User: The target is a bacterial BrnT family toxin.

Target sequence: METVFRWDQAKARSNLRRHGVTFEEAASVFRDTLSVTIGDPLHSAEEDRFVTIGRSSRNRTLVVVHLDIRDAIRIISARLAARRERREYEEGTP

Starting nanobody, numbered sequentially along the chain: QVQLVESGGGLVQAGDSLRLSCAASGRTPVMYIMGWFRQAPGKERERVASIFLALDSIDYADSVKGRFTISRDNAKRTLYLQMNTLKPEDTAVYYCAAVALYNNWYWGQGTQVTVSS

Folding the sequences together gives this model.
Amino acid sequence: METVFRWDQAKARSNLRRHGVTFEEAASVFRDTLSVTIGDPLHSAEEDRFVTIGRSSRNRTLVVVHLDIRDAIRIISARLAARRERREYEEGTP
Amino acid sequence: QVQLVESGGGLVQAGDSLRLSCAASGRTPVMYIMGWFRQAPGKERERVASIFLALDSIDYADSVKGRFTISRDNAKRTLYLQMNTLKPEDTAVYYCAAVALYNNWYWGQGTQVTVSS
């Protein structure tokens, strides 16, 4: 089953300008079987926001902010993981 | 190990304000969500306010909207909850919480807030 990705094109352009990451590359993080998604399990209100950290198709560790709406993932922002974030992701307890 | 320590609780009258602080100490992993929770006697713990740090996105329980404000001072590694127009219904132990990678939750010991009529 193919995951559907959606985003605002103006946000995608702004994100590329500010962070150097296309939303197409951000979407590729969701193919990383080792990616980690963080959300509020105690029920965020109407806006269930998530952070997913993982490796992109360009072999970079990204932090992707998204909403999960029905059968789609709406990407809101994406950036390279900071050094501490990448280290913690890469050093995840073996 | 990270430790979260709440302070600023106390006994106040309805209509008063209090400011809660939550300081992080020790080896602190990267946190992605931080928030305040409360638990009144005989009730389940409930979310009061939270910050989704990647967006600086804030969410409040309906019962506190307009009265409570969550904020953070990154330099001091401190989370705040400004509680205005307090009501007896706000009486509870208030807990600071944070979520790190792999959904690891960290909780403080709590601080009591008691609002009398």
């Amino acid at each position: 089953m193919e995951t559907v990705f959606r985003w605002d094109q103006a946000k995608a352009r702004s994100n590329l300008r500010r962070h150097g990451v296309t939303f197409e590359e951000a979407a590729s993080v969701f193919r990383d079987t080792l990616s980690v998604t963080i959300g509020d399990p105690l029920h965020s209100a109407e806006e269930d926001r998530f952070v997913t950290i993982g490796r992109s198709s360009r072999n970079r560790t990204l932090v992707v902010v998204h909403l999960d709406i029905r059968d789609a993932i709406r990407i809101i922002s994406a950036r390279l993981a900071a050094r501490r974030e990448r280290r913690e992701y890469e050093e995840g307890t073996p | 190990q990270v430790q979260l320590v709440e302070s600023g609780g106390g006994l106040v009258q309805a209509g008063d304000s209090l400011r809660l602080s939550c300081a992080a100490s020790g080896r602190t992993p990267v946190m992605y969500i931080m928030g305040w929770f409360r638990q009144a006697p005989g009730k389940e713990r409930e979310r009061v306010a939270s910050i989704f740090l990647a967006l600086d996105s804030i969410d409040y329980a309906d019962s506190v909207k307009g009265r409570f404000t969550i904020s953070r001072d990154n330099a001091k590694r401190t989370l705040y909850l400004q509680m205005n127009t307090l009501k007896p219904e706000d009486t509870a132990v208030y807990y600071c919480a944070a979520v790190a990678l792999y959904n690891n939750w960290y909780w403080g010991q709590g601080t009591q807030v008691t609002v009398s009529s």

All structures and binding effects here are computed rather than measured, so they may be mistaken.

The first step is Y102W, in the binder's CDR3. What happens?

Reply: Predicted affinity is about the same, so Y102 stays. Tryptophan spreads farther, reaching target T93 and P94, but gives up tyrosine's hydrogen bond to the target's Y89 backbone. Binder F37 also leaves target L42. Gains and losses may cancel.

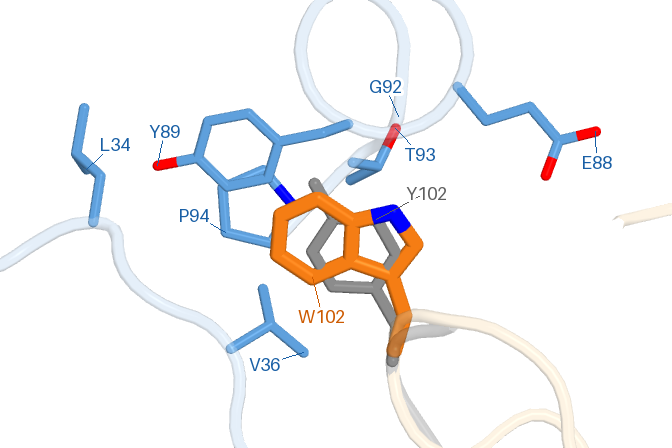
Y102W near target V36, Y89 and P94, with the old side chain gray, the new orange and the target blue. These views use one predicted model apiece and draw its polar contacts as dashes; the text goes by what most predictions agree on, which may be fewer bonds.

User: What about Y32S in CDR1 with Y102F?

Reply: The calculation strongly disfavors the pair, and cannot place the binder reliably. Serine removes the ring lying against target I38, V51 and I53, while phenylalanine lacks tyrosine's hydrogen-bonding hydroxyl. Either could be responsible.

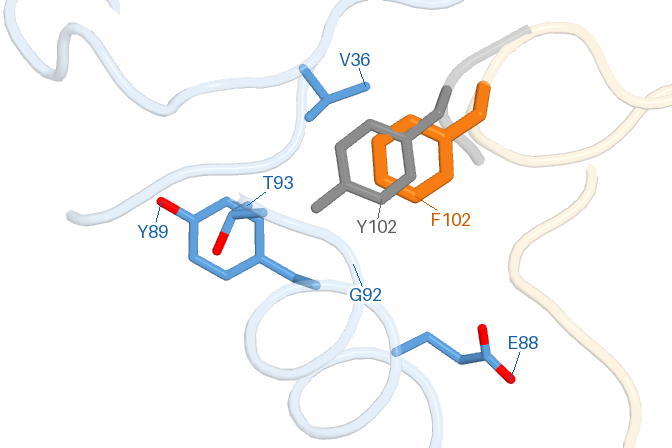
Y102F beside target V36, Y89 and G92.

User: And P29V, in CDR1?

Reply: Predicted affinity is higher, and this becomes the working design. Proline only grazes target R84 and E88, whereas valine rests against target P94. Binder A100 also meets P94, binder R27 hydrogen-bonds to its backbone, and binder T28 settles against R84. Replacing the rigid proline may let the loop engage the target's tail.

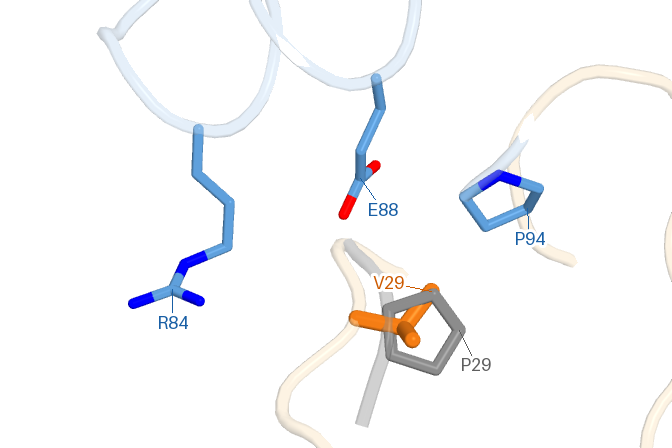
P29V near target R84, E88 and P94.

User: How do S50D and D59N fare in CDR2?

Reply: Predicted affinity is far lower, with no dependable arrangement of the complex. The original residues only brush the target, S50 at D40 and D59 at H43. A new negative charge near target D40 could be repelled, though the swaps aren't separated.

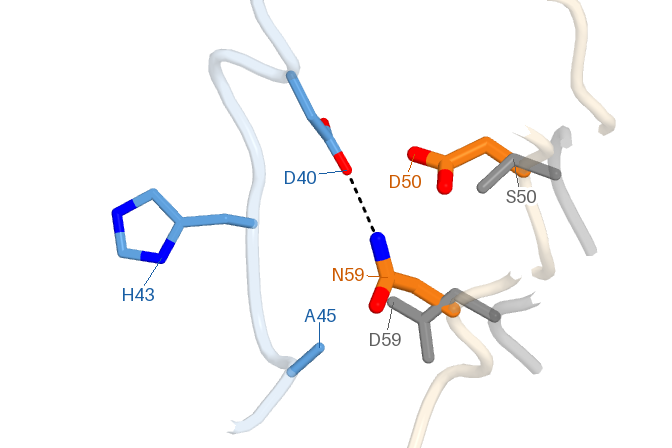
S50D and D59N near target D40, H43 and A45.

User: What about L55M with S57T, also in CDR2?

Reply: The pair is disfavored by the calculation. Methionine keeps leucine's contact with target V65 and extends to S77 and R79. Threonine touches target R49 without serine's hydrogen bond, and binder Y32 loses its bond to target E85. The added reach apparently doesn't repay those losses.

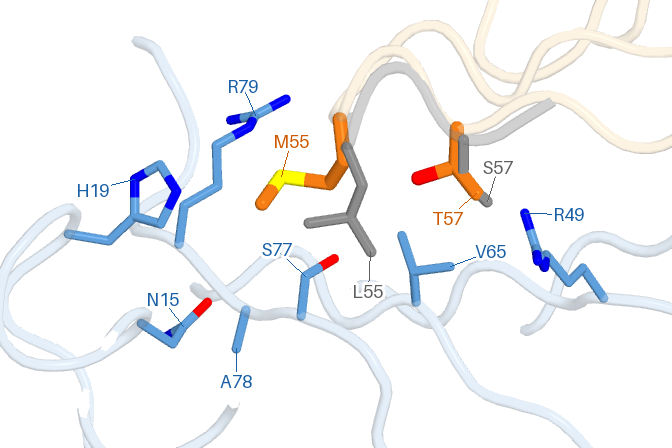
L55M and S57T near target R49, V65, S77 and R79, with the old binder laid onto the new pose.

User: And S57E alone?

Reply: Predicted affinity is lower. Glutamate turns serine's hydrogen bond with target R49 into a salt bridge, but binder F52 loses contact with target F50, and binder Y102 no longer nestles against target Y89. Accommodating the longer side chain may shift the binder.

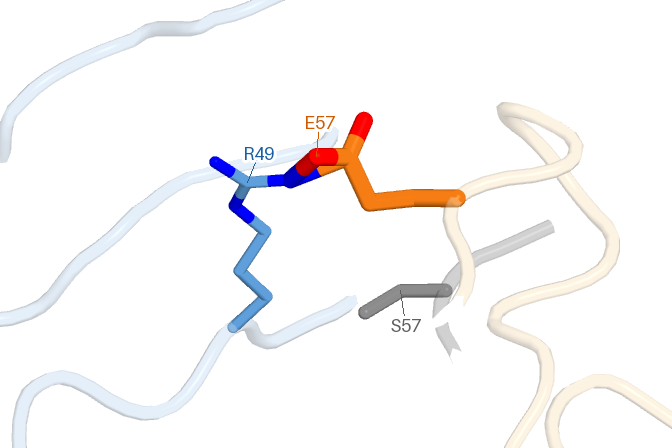
S57E beside target R49.

User: What does V30R do in CDR1?

Reply: The calculation strongly disfavors it. Valine fits against the target helix at R84, E85 and E88, with a backbone hydrogen bond to E88. Arginine forms a salt bridge with E85, but abandons the rest and approaches the positive target R79. Binder A54 gains target V65, yet the contacts with target P94 disappear. A compact side chain seems to suit this spot.

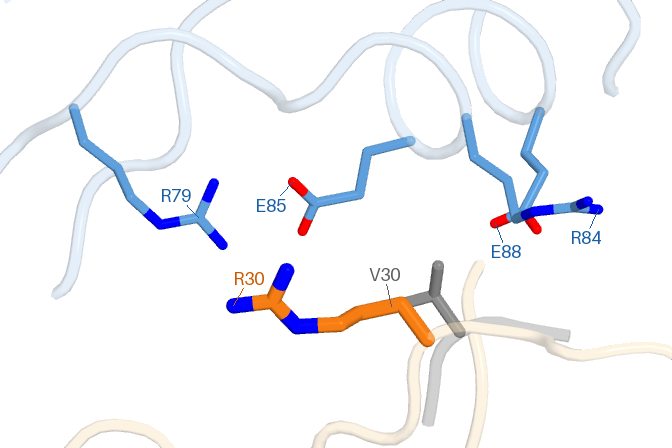
V30R among target R79, R84, E85 and E88.

User: How about Y32N with S57V?

Reply: Predicted affinity falls sharply, and the binder's placement is uncertain. Asparagine is small and polar for the hydrophobic patch of target I38, V51 and I53, and valine cannot reproduce serine's hydrogen bond to target R49. Both may contribute.

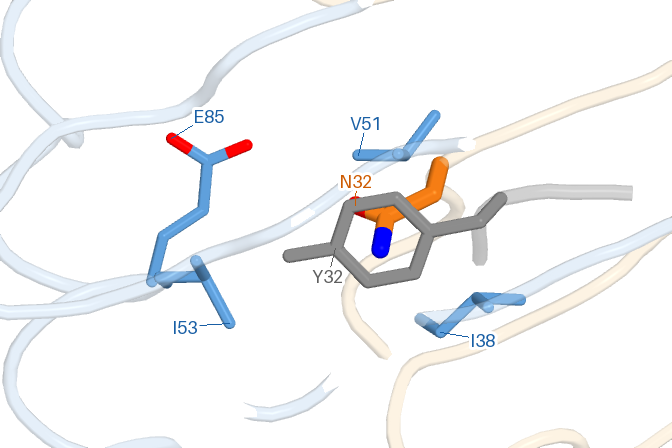
Y32N near target I38, V51, I53 and E85.

User: What if S57E and Y102W come together?

Reply: The combination is heavily disfavored by the calculation. Glutamate again pairs with target R49. Tryptophan covers the same target residues as tyrosine but lacks its bond to the Y89 backbone. Binder Y32 also loses its bond to target E85, and binder A100 leaves target P94. The salt bridge appears to be poor compensation.

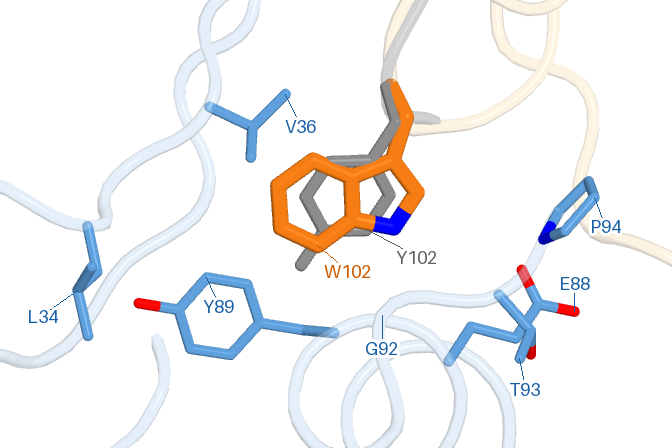
Y102W near target V36, Y89, G92 and T93.

User: And A100Y, in CDR3?

Reply: Predicted affinity is much lower, and no trustworthy complex emerges. Alanine sits against target P94, and there may simply be no room for a ring.

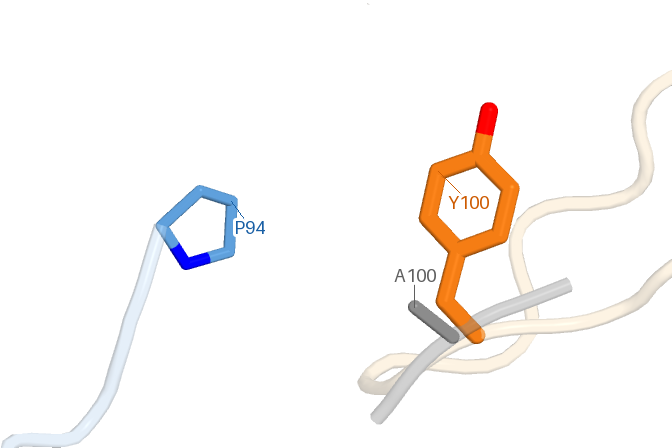
A100Y beside target P94.

User: What happens with V29L?

Reply: It is strongly disfavored by the calculation. Leucine loses valine's contact with target P94 and only skims target E88. Binder R27 and A100 release P94 too, and binder Y32 loses its bond to target E85. Both side chains are hydrophobic, so valine's shorter, branched shape probably matters.

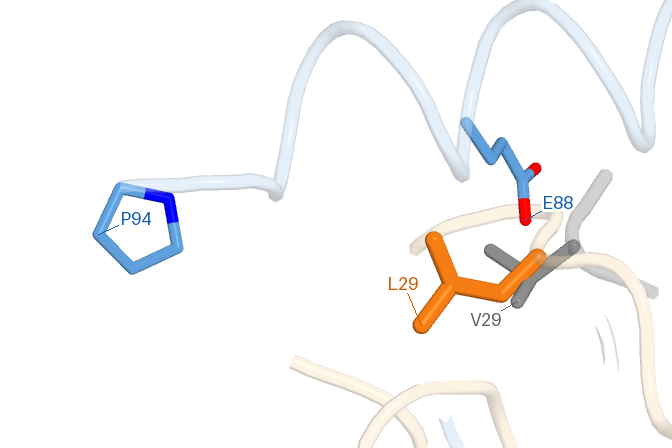
V29L near target E88 and P94.

User: And L101M, in CDR3?

Reply: The calculation favors it, so M101 joins V29 in the working design. Methionine keeps target I53, E88 and Y89 while trading V36 for E85. Binder A54 gains target V65, although binder A100 and Y102 lose target P94 and T93, respectively. A flexible chain may fit better between the target's strand and helix.

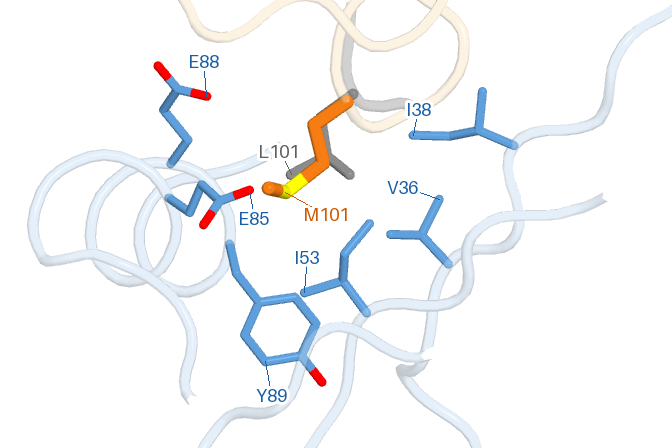
L101M among target V36, I53, E85, E88 and Y89.

User: What about Y32F with D59N?

Reply: Predicted affinity is far lower, without a credible binding geometry. Phenylalanine keeps the ring but cannot hydrogen-bond to target E85. Binder D59 now bonds to target H43 and forms a salt bridge with R49, despite lying near the negative D40; asparagine removes that charge. Neither swap can be singled out.

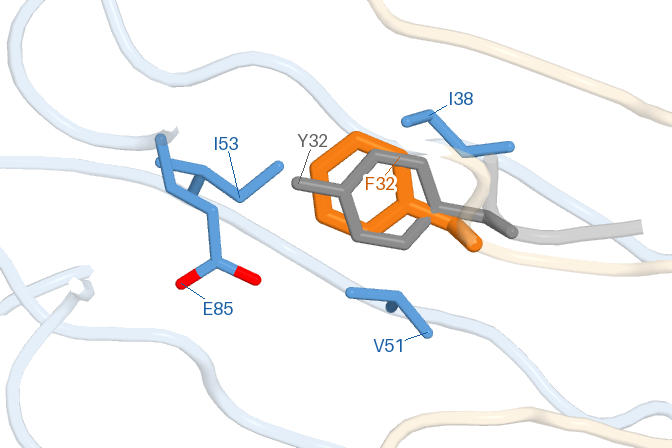
Y32F near target I38, V51, I53 and E85.

User: How does T28S do in CDR1?

Reply: Predicted affinity is essentially unchanged, and T28 stays. Serine replaces threonine's close contact with target R84 with hydrogen bonding. Binder D59 settles against target H43 and binder Y102 bonds to target T93, without net benefit. Either small hydroxyl side chain seems acceptable.

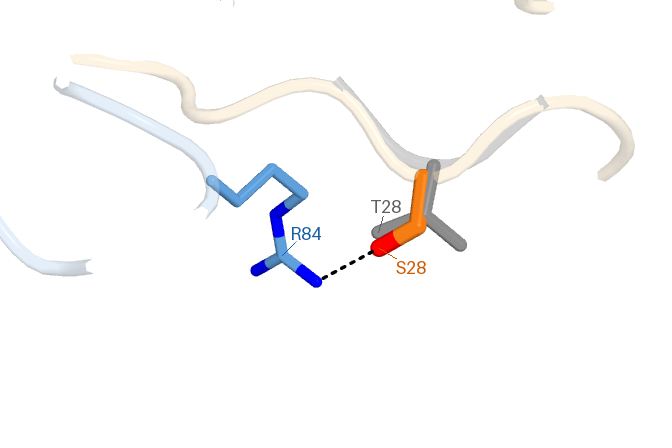
T28S beside target R84.

User: And D59K?

Reply: The calculation is indifferent, so D59 remains. Lysine gives up aspartate's bonds to target H43 and R49 and only grazes H43 and E47, but it removes the like-charge pairing with target D40. Binder N103 gains target I38, while binder R47 loses its bond to the target's L42 backbone. Aspartate's charge therefore looks dispensable.

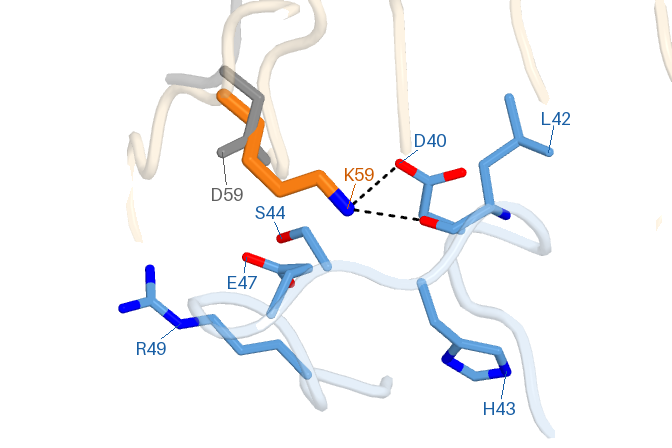
D59K near target D40, H43, E47 and R49.

User: What about I58T in CDR2 with Y102W?

Reply: Predicted affinity is higher, and both enter the working design. Binder position 58 has no lasting target contact before or after. Tryptophan retains target V36, Y89 and G92, adds T93, and this time keeps the bond to the Y89 backbone. Binder V99 and N103 gain target I38, while binder D59 rests against target H43 and loses its R49 salt bridge. Y102W alone was neutral in the starting design, so the gain could depend on T58 or the earlier swaps.

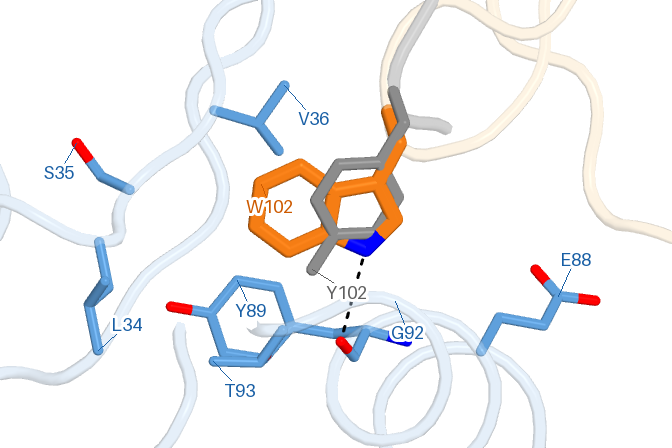
Y102W near target V36, Y89, G92 and T93.

User: And L55D with S57E?

Reply: The calculation disfavors them, leaving the working design as it is. Aspartate forms a salt bridge with target R49, while glutamate merely touches it, without serine's hydrogen bond. Binder positions 52, 54 and 55 all lose target V65. Binder I33 trades target D40 for I38, and binder W102 bonds to the target's E88 backbone, but uncovering hydrophobic V65 plausibly costs more.

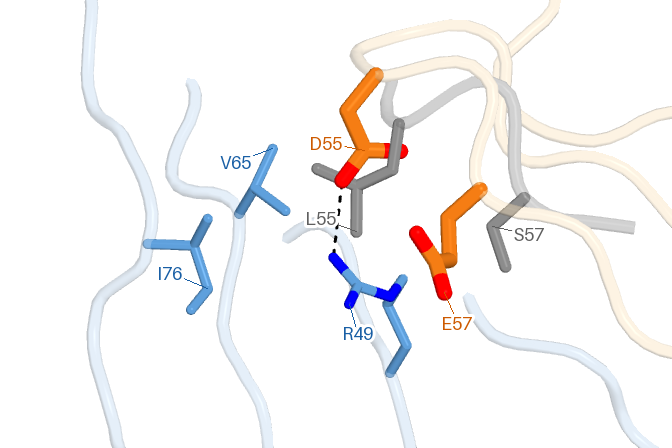
L55D and S57E near target R49, V65 and I76.

User: Which design is best overall, and what does this target want?

Reply: The best carries P29V, I58T, L101M and Y102W, with a confidently modelled interface and much higher predicted affinity than the start.

Final sequence: QVQLVESGGGLVQAGDSLRLSCAASGRTVVMYIMGWFRQAPGKERERVASIFLALDSTDYADSVKGRFTISRDNAKRTLYLQMNTLKPEDTAVYYCAAVAMWNNWYWGQGTQVTVSS

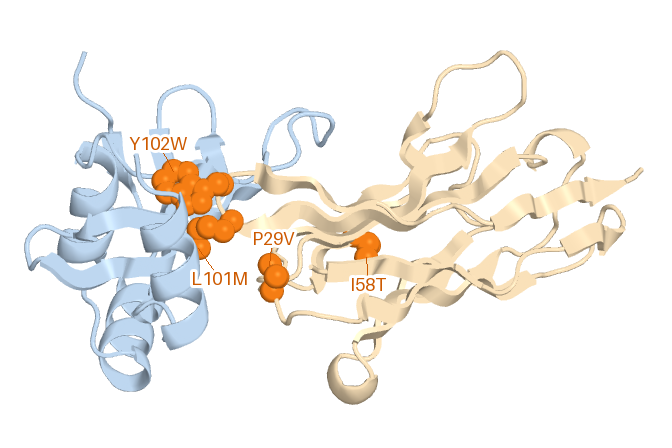
The final complex, with the target pale blue, the binder pale orange and the changed side chains as orange spheres.

The predictions favor hydrophobic coverage of the target's strands and adjoining helix, edged with hydrogen bonds. In CDR1, they favor valine at 29 and 30, with V30 against target R84, E85 and E88. Binder Y32 covers target I38 and V51 and bonds to E85; every replacement is strongly disfavored, though each comes with another swap.

In CDR2, binder F52 and L55 cover target V65, and the small S57 bonds to target R49. In CDR3, the predictions favor alanine at 100, flexible methionine at 101 against target I53 and Y89, and a hydrogen-bonding aromatic at 102 beside target V36 and Y89. Binder N103 bonds to the target's T37 backbone. Positions 28 and 59 tolerate some change.

The predictions argue against bulkier side chains at binder positions 29, 30 and 100, and against adding charges at 30, 55 or 57, where new salt bridges come with lost contacts nearby.